# Reading nanobody substitutions against ribosomal protein uL18

How do you grip a surface where a polar loop, with backbone groups that need hydrogen-bond partners, runs into helices that mix small alanines with charged side chains? That is the problem at this site on bacterial uL18, a protein of the large ribosomal subunit.

Target sequence: MSQLPTTKTSTKSELRTRRHARVRSRINGTPERPRLAFSKSNRFVSAQLIDDVAGRTLVAAHGRAEKGAKKQVSLSVQAAAVGKEIAQKAKTAGIKTVVFDRAGFSYEGQVKALADAAREGGLAF

Starting nanobody: DVQLVESGGGLVQAGGSLGLSCAASGTDIEYVVMGWYRQAPGKQREMVATSYSDDFKKYADSAKGRFTISRDNAKNTVYLQMNSLKPEDTAVYYCNYRNDNSDDGDENYWGQGTQVTVSS

Predicted starting complex, target first:
């Protein structure tokens, strides 16, 4: 599973520099309103709530293999399950609102299934 | 291959109820998205209900509170219970099977449809 280890390894204190222009073009999560990030491989869907200020994941949910399936399990089914799980974990962690990160993903059907399930589970975005 | 056979359509009075069934073969529906769509004459096919699992279902606004999608994985069958039917619900109802995966493309199958006619 490819995580979002954004290579924010700059050791220079550039928070107040020209880097702010790039921040404007990207979605930033905070502890109060973390970034809901979607990940997908050929077989699995995952999601994370990320605090970009601290550079860490607050909660995560991962899709699971379905033993005995005749064909590859639907990614939209996994996406809905992951969305439901991420919302439940968010509730336990006291997180009610998120910023949804749609950038970089081409499969809107799966992204929509995850987002819809997360909203039904109580996340606002 | 995957086959979907709808049944349960017919003529019903406004305010009445009707239960549709869709028997699937050639696949296990437990791991896929199943749905009901409808198409009235001269209109585009529209989603009525989608089941991602027993615990997560989506309904069109026109169906909320009146229609219930359910599935019986042991019988490999998905159902649509329609209550408080209105003449506007008159359409051919289609069962849909969808199994999306990686970039190899989606599986998307439709049944032949079953006619529902709601008289006023």

Numbering is sequential along each chain, rather than by an antibody scheme. All structures and outcomes here are computed, and no affinity is measured.

At the start, the binder's CDR2 meets the target helices through Y52, D55, F56 and K58. Binder Y31 in CDR1 and N99, D100, N101 and E107 in CDR3 gather around the target's loop. Each candidate is built on the running best and compared with it.

## E107D and Y109F

This CDR3 pair is predicted to be neutral, so the starting design stays. Shortening binder E107 removes its salt bridge to target K71, while position 109 has no lasting contact with either ring. That salt bridge appears dispensable.

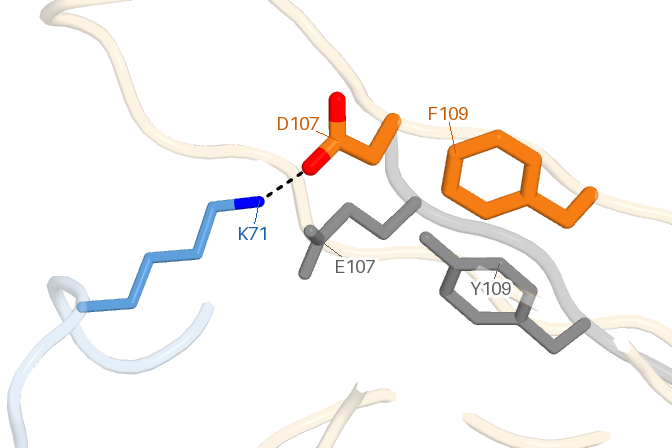
E107D and Y109F with target K71, showing old side chains in gray, new ones in orange and target residues in blue. In every panel, a dashed line is a polar contact in that particular model; the text counts only contacts that most of the models share.

## D28Y and D100Y

The candidate comes out far behind in the prediction and cannot be placed reliably. Binder D28 only grazes target K70, but D100 hydrogen-bonds to target S74, S76 and Q110 and to the backbone of L75 and S76. A bulky phenol probably cannot replace that compact carboxylate, though the two substitutions are not separated.

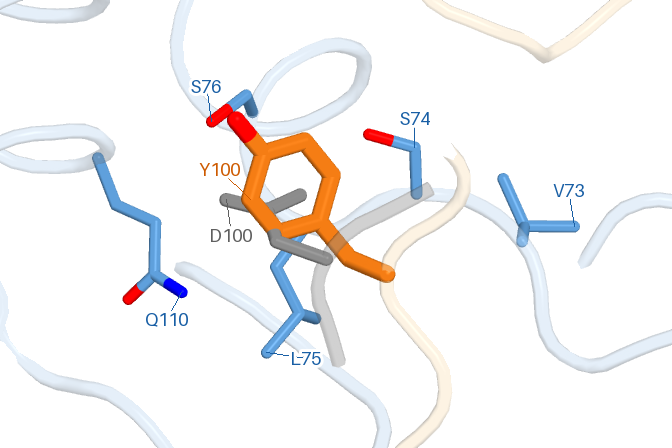
An overlay of D100Y with target S74, L75, S76 and Q110.

## D28T

Predicted binding is stronger, and D28T enters the running best. This CDR1 position trades a light touch on target K70 for one on K71, while binder N101 gains packing on target S74 and L75. The benefit may be indirect, since the threonine's own contact explains little.

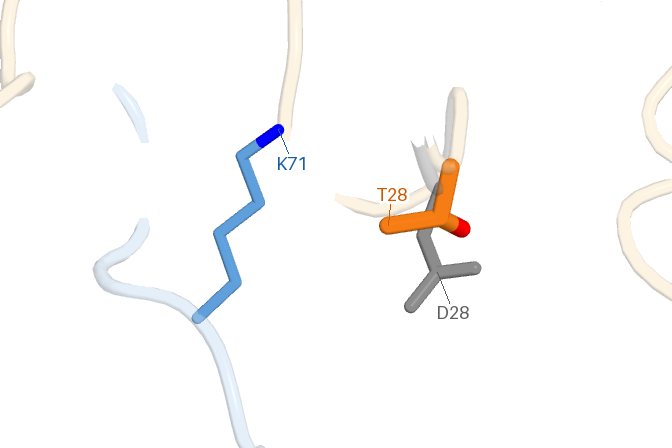
An overlay of D28T with target K71.

## V33Y, Y52I and D100Y

By the model, this variant is much less likely to bind, and its docking is uncertain. It disturbs D100's hydrogen bonds, removes the Y52 ring from target S76, A80 and A113, and enlarges V33, which skims target S74, S76 and V77. Any of these could be responsible.

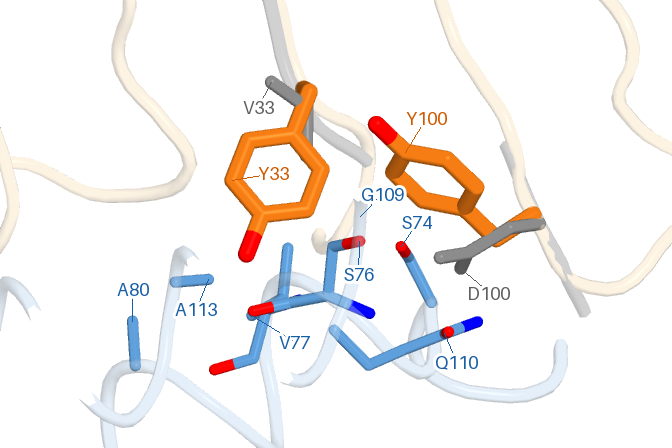
An overlay of D100Y and V33Y with target S74, S76, V77 and Q110.

## V32Y and E107D

A much weaker binder is expected, with no dependable pose. Binder V32 lightly touches target S74 and V77, and E107 now just brushes target K71. Since E107D appeared in a neutral pair earlier, crowding by the tyrosine is the likelier cause.

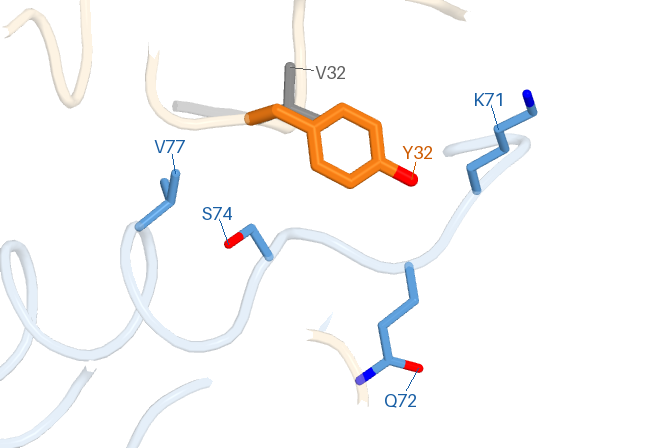
V32Y with target K71, Q72, S74 and V77.

## F56H and N101V

The pair is predicted to be strongly deleterious, leaving no trustworthy complex. Binder F56 lies on target A80, D116, A117 and E120, where histidine offers a smaller, more polar ring. Valine also lacks the amide with which N101 can hydrogen-bond to the backbone of target V73. Both losses may matter.

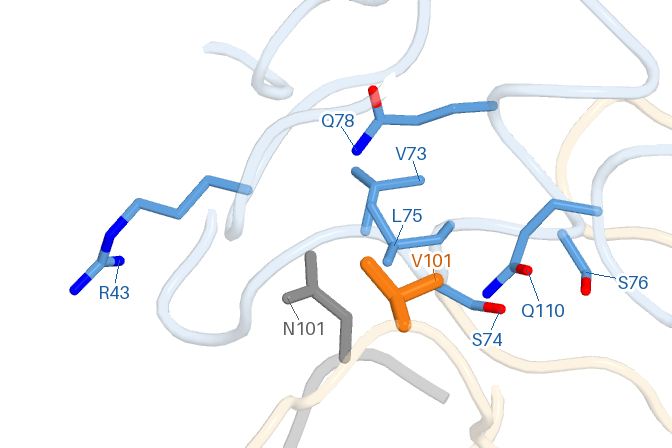
An overlay of N101V with target V73, S74 and L75.

## F56K

Alone, F56K falls far behind in the prediction, and the model finds no convincing pose. Lysine might seem suited to target D116 and E120, but phenylalanine also covers target A80 and A117. A flexible, charged chain is probably a poor substitute for a flat ring over those methyl groups.

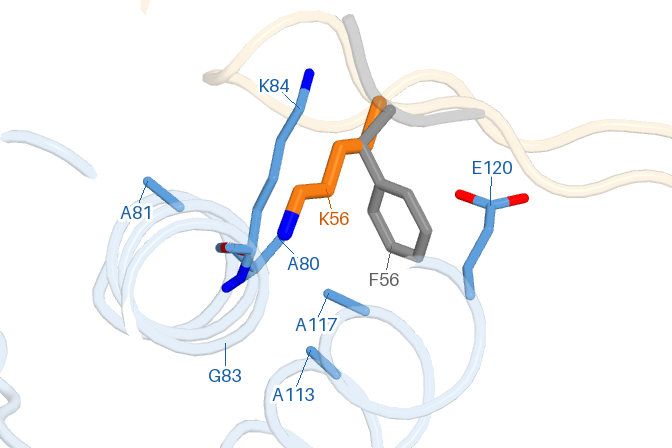
An overlay of F56K with target A80, A117 and E120.

## V33H, F56K and N101A

Predicted binding is again much weaker, with the placement unresolved. Losing the F56 ring could account for that by itself. We therefore learn little about histidine beside target S76, or about removing N101's amide from the target loop.

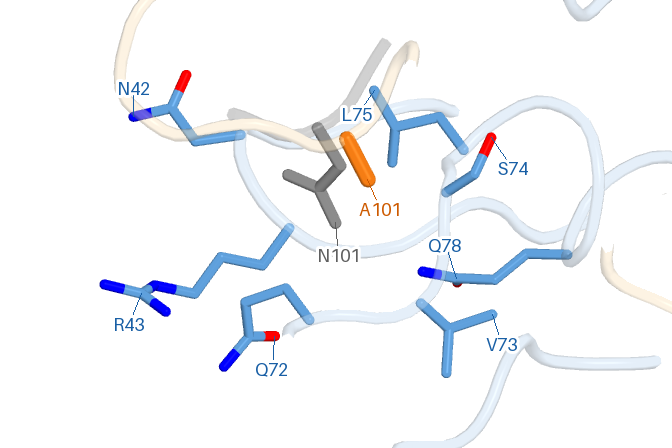
An overlay of N101A with target V73, S74 and L75.

## F56Y and K57A

This CDR2 pair comes out ahead in the prediction and is carried forward. Binder Y56 keeps the packing on target A80, A117 and E120, exchanges D116 for K84, and hydrogen-bonds to the A117 backbone. Position 57 grazes target E120 either way, while binder K58 gains a salt bridge to it. A ring with an added hydrogen-bond donor plausibly helps, but K57A may contribute too.

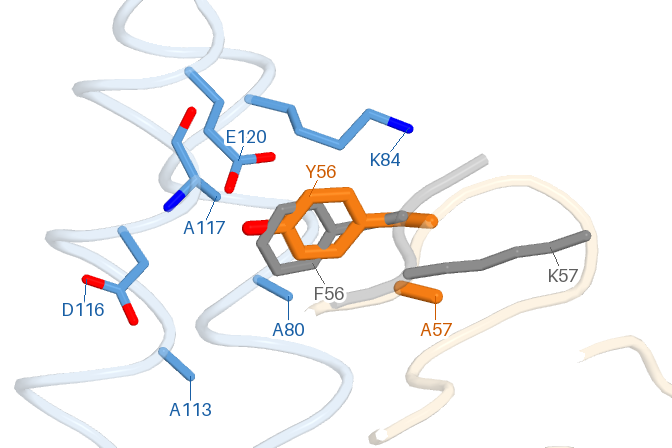
F56Y and K57A with target A80, K84, A117 and E120.

## Y52F and Y97L

The model rates this candidate less likely to bind. Binder F52 preserves the packing on target S76, A80 and A113, whereas L97 loses tyrosine's hydrogen bond to target K71. Binder K58 also loses its salt bridge and sits near the like charge of target K112, and N101 leaves target L75. The contacts point toward Y97L without isolating it.

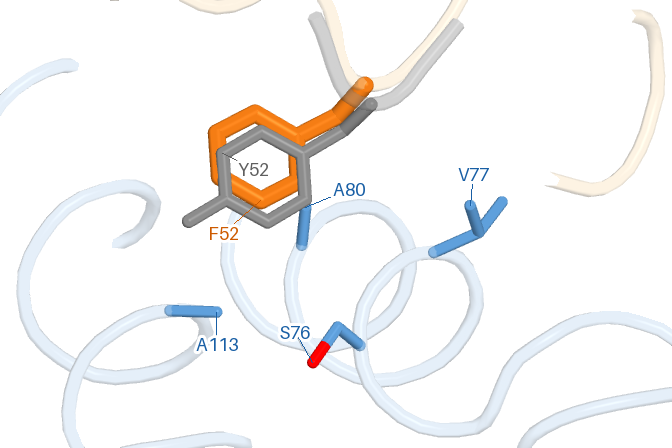
Y52F with target S76, A80 and A113.

## T27I and T28A

These CDR1 substitutions are predicted to be highly deleterious. Both threonines hydrogen-bond to target K71 in the running best, and neither nonpolar replacement keeps a steady contact. Binder Y97's bond to K71 disappears too, as does N101's packing on target V73. The polar groups around this lysine seem to work as a cluster.

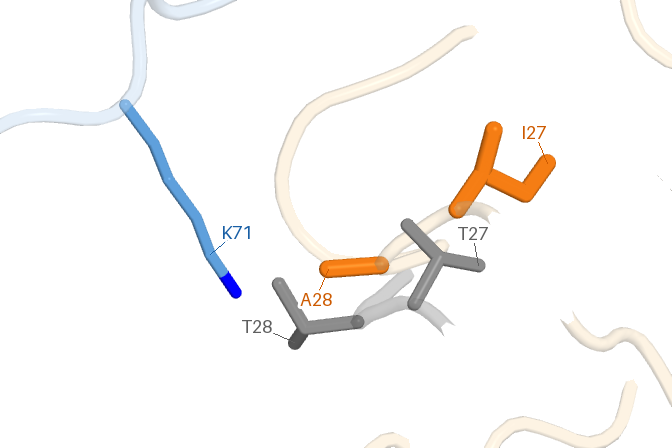
T27I and T28A with target K71.

## Y56K and D106G

This is expected to be a far weaker binder, and no pose is credible. Binder D106 has no stable target contact, while Y56 supplies helix packing and the bond to the target A117 backbone. The result echoes F56K, although glycine could also loosen CDR3.

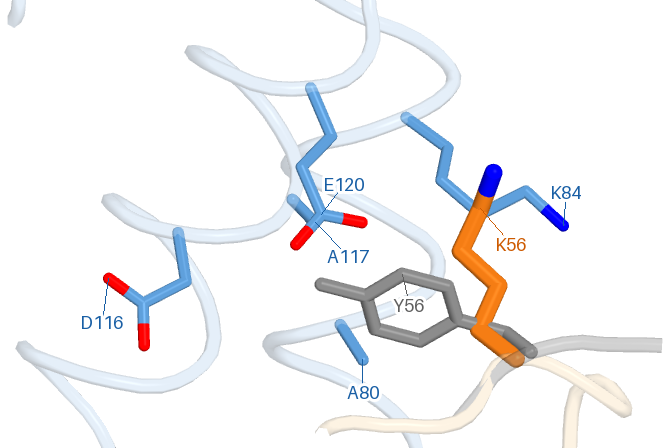
An overlay of Y56K with target A80, K84, A117 and E120.

## S53F

Predicted binding is essentially unchanged, so the substitution is not kept. Binder S53 makes no persistent contact, and phenylalanine reaches target A80, A81 and K84. The contacts do not explain why this extra packing brings no gain.

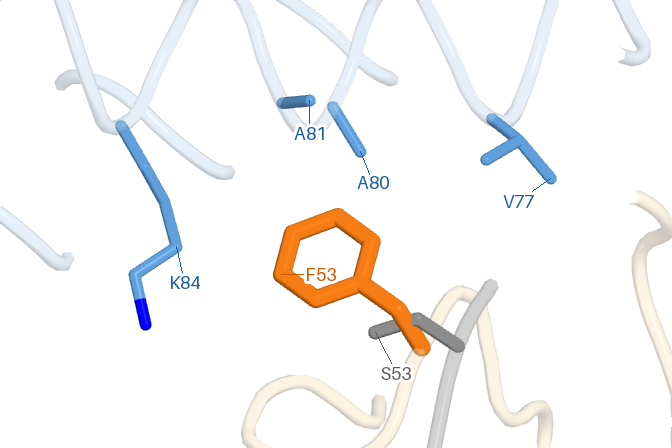
S53F with target A80, A81 and K84.

## K58Y and N101S

Together these are predicted to be beneficial, giving a new running best. Binder Y58 still packs on target D116 and E120, without the salt bridge. S101 touches only target Q72, a much smaller footprint than asparagine's. However, binder S102 gains hydrogen bonds to target Q72 and the N42 backbone, and binder D103 gains a backbone bond to Q72. Serine may let CDR3 settle differently, but neither substitution is tested alone.

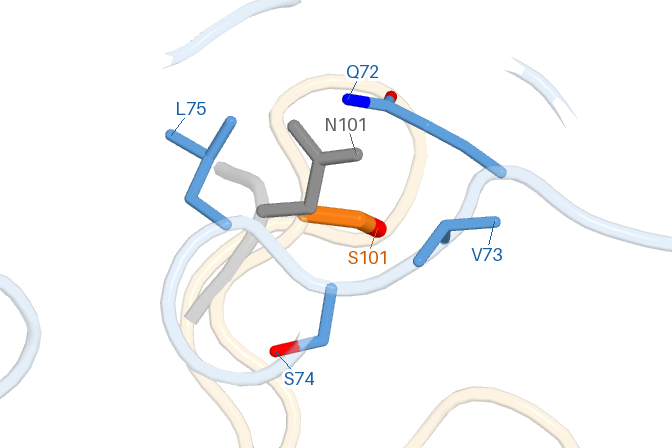
An overlay of N101S with target Q72, V73, S74 and L75.

## S53F with Y58 and S101 present

On this background, S53F comes out far behind in the prediction, with no reliable docking. The serine it replaces still has no steady contact, so nothing obvious is lost. The contacts leave the difference from the earlier result unexplained.

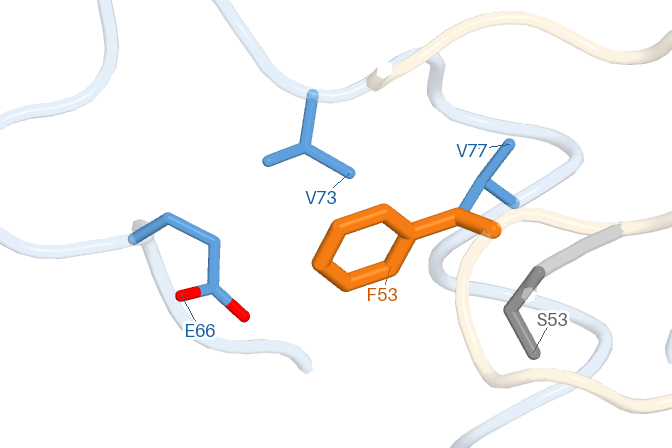
An overlay of S53F with target E66, V73 and V77.

## S53F, D54E and R98K

The trio is expected to be a stronger binder and becomes the running best. Binder F53 packs on target A80, A81 and K84, while positions 54 and 98 make no lasting contact before or after. Binder D55 gains a backbone hydrogen bond to target K84 as Y56 stops packing on it. The conservative substitutions may help the loops accommodate the ring, but the credit belongs to the combination.

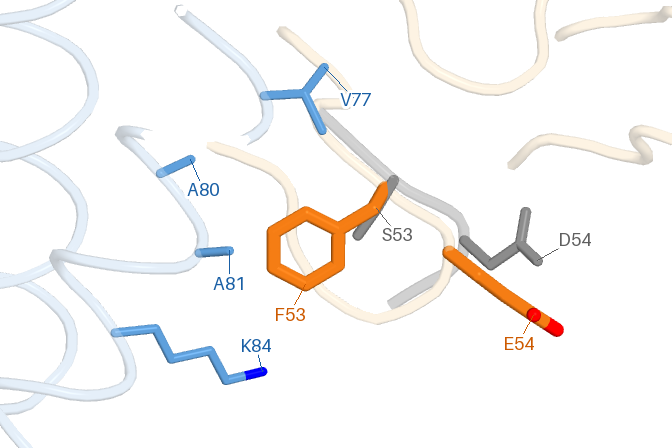
S53F and D54E with target A80, A81 and K84.

## N99L

This CDR3 substitution makes binding much less likely by the model, which no longer settles on a pose. Binder N99 only brushes target K71 and S74, so lost contacts explain little. Its amide may support the loop beside D100 in a way leucine cannot.

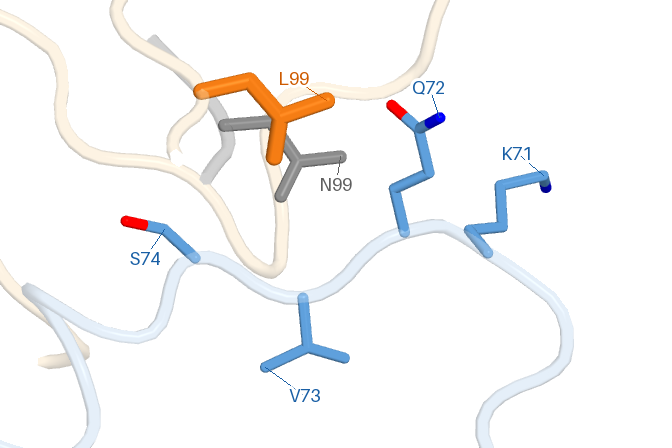
N99L with target K71, Q72, V73 and S74.

## Y31Q, Y56F and D100Y

Predicted binding is far weaker, and the nanobody adopts a different pose. Binder Q31 keeps contact with target V73 and S74 but loses E66, A69 and K71. F56 lacks the bond to target A117 and moves to target R64 and A81. Y100 keeps a backbone bond to target S76 but otherwise trades the polar network for packing on target G109, K112, A113 and D116. With three anchors changed, none can take sole blame.

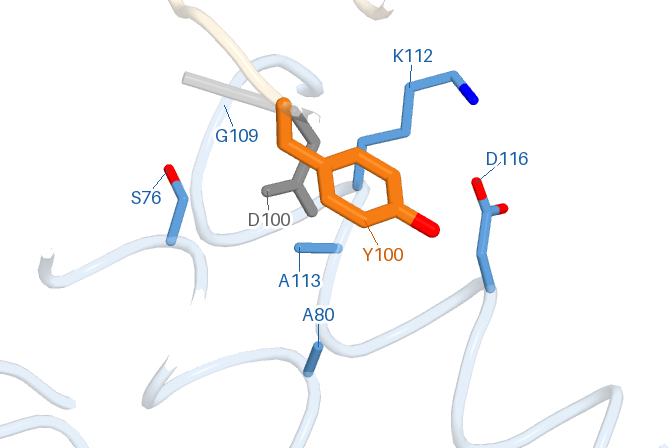
An overlay of D100Y with target S76, G109, K112, A113 and D116.

## The resulting design

The overall best carries D28T, S53F, D54E, F56Y, K57A, K58Y, R98K and N101S. It comes out far ahead of the start in the prediction, with a confidently modelled interface.

Final sequence: DVQLVESGGGLVQAGGSLGLSCAASGTTIEYVVMGWYRQAPGKQREMVATSYFEDYAYYADSAKGRFTISRDNAKNTVYLQMNSLKPEDTAVYYCNYKNDSSDDGDENYWGQGTQVTVSS

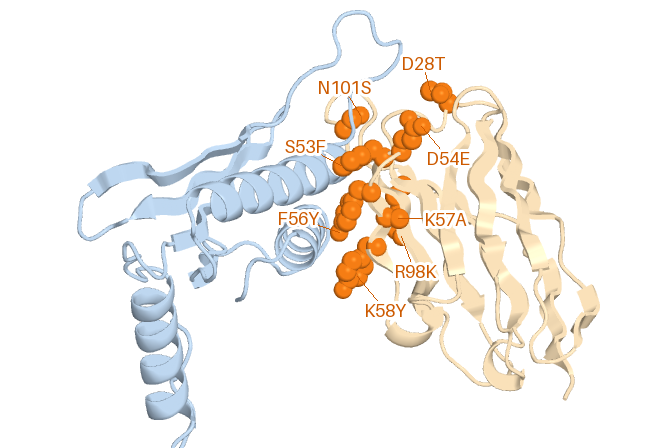
The final complex, with the target in pale blue, the binder in pale orange and side chains that differ from the start as orange spheres.

## What this target wants

On the target's alanine-rich helices, the predictions favor aromatic rings. Binder Y52 covers target A80 and A113, Y56 covers A80 and A117 with a hydrogen bond to the A117 backbone, and Y58 lies on D116 and E120. Binder F53 adds packing, but its value depends on the surrounding sequence.

Along the target's loop, they favor mostly compact polar side chains. Binder D100 bonds to target S74, L75, S76 and Q110, with N99 and a small S101 beside it, while S102 and D103 engage target N42, R43 and Q72. Target K71 is met by binder T28, Y97 and D104, and by the Y31 ring, which also covers target E66, A69 and V73.

The clearest things to avoid in the binder are lysine at 56 and leucine at 99. The predictions also disfavor tyrosine at 100, bulk at 32 or 33, and removing the hydroxyls at 27, 28 and 97, although that evidence comes only from combined substitutions.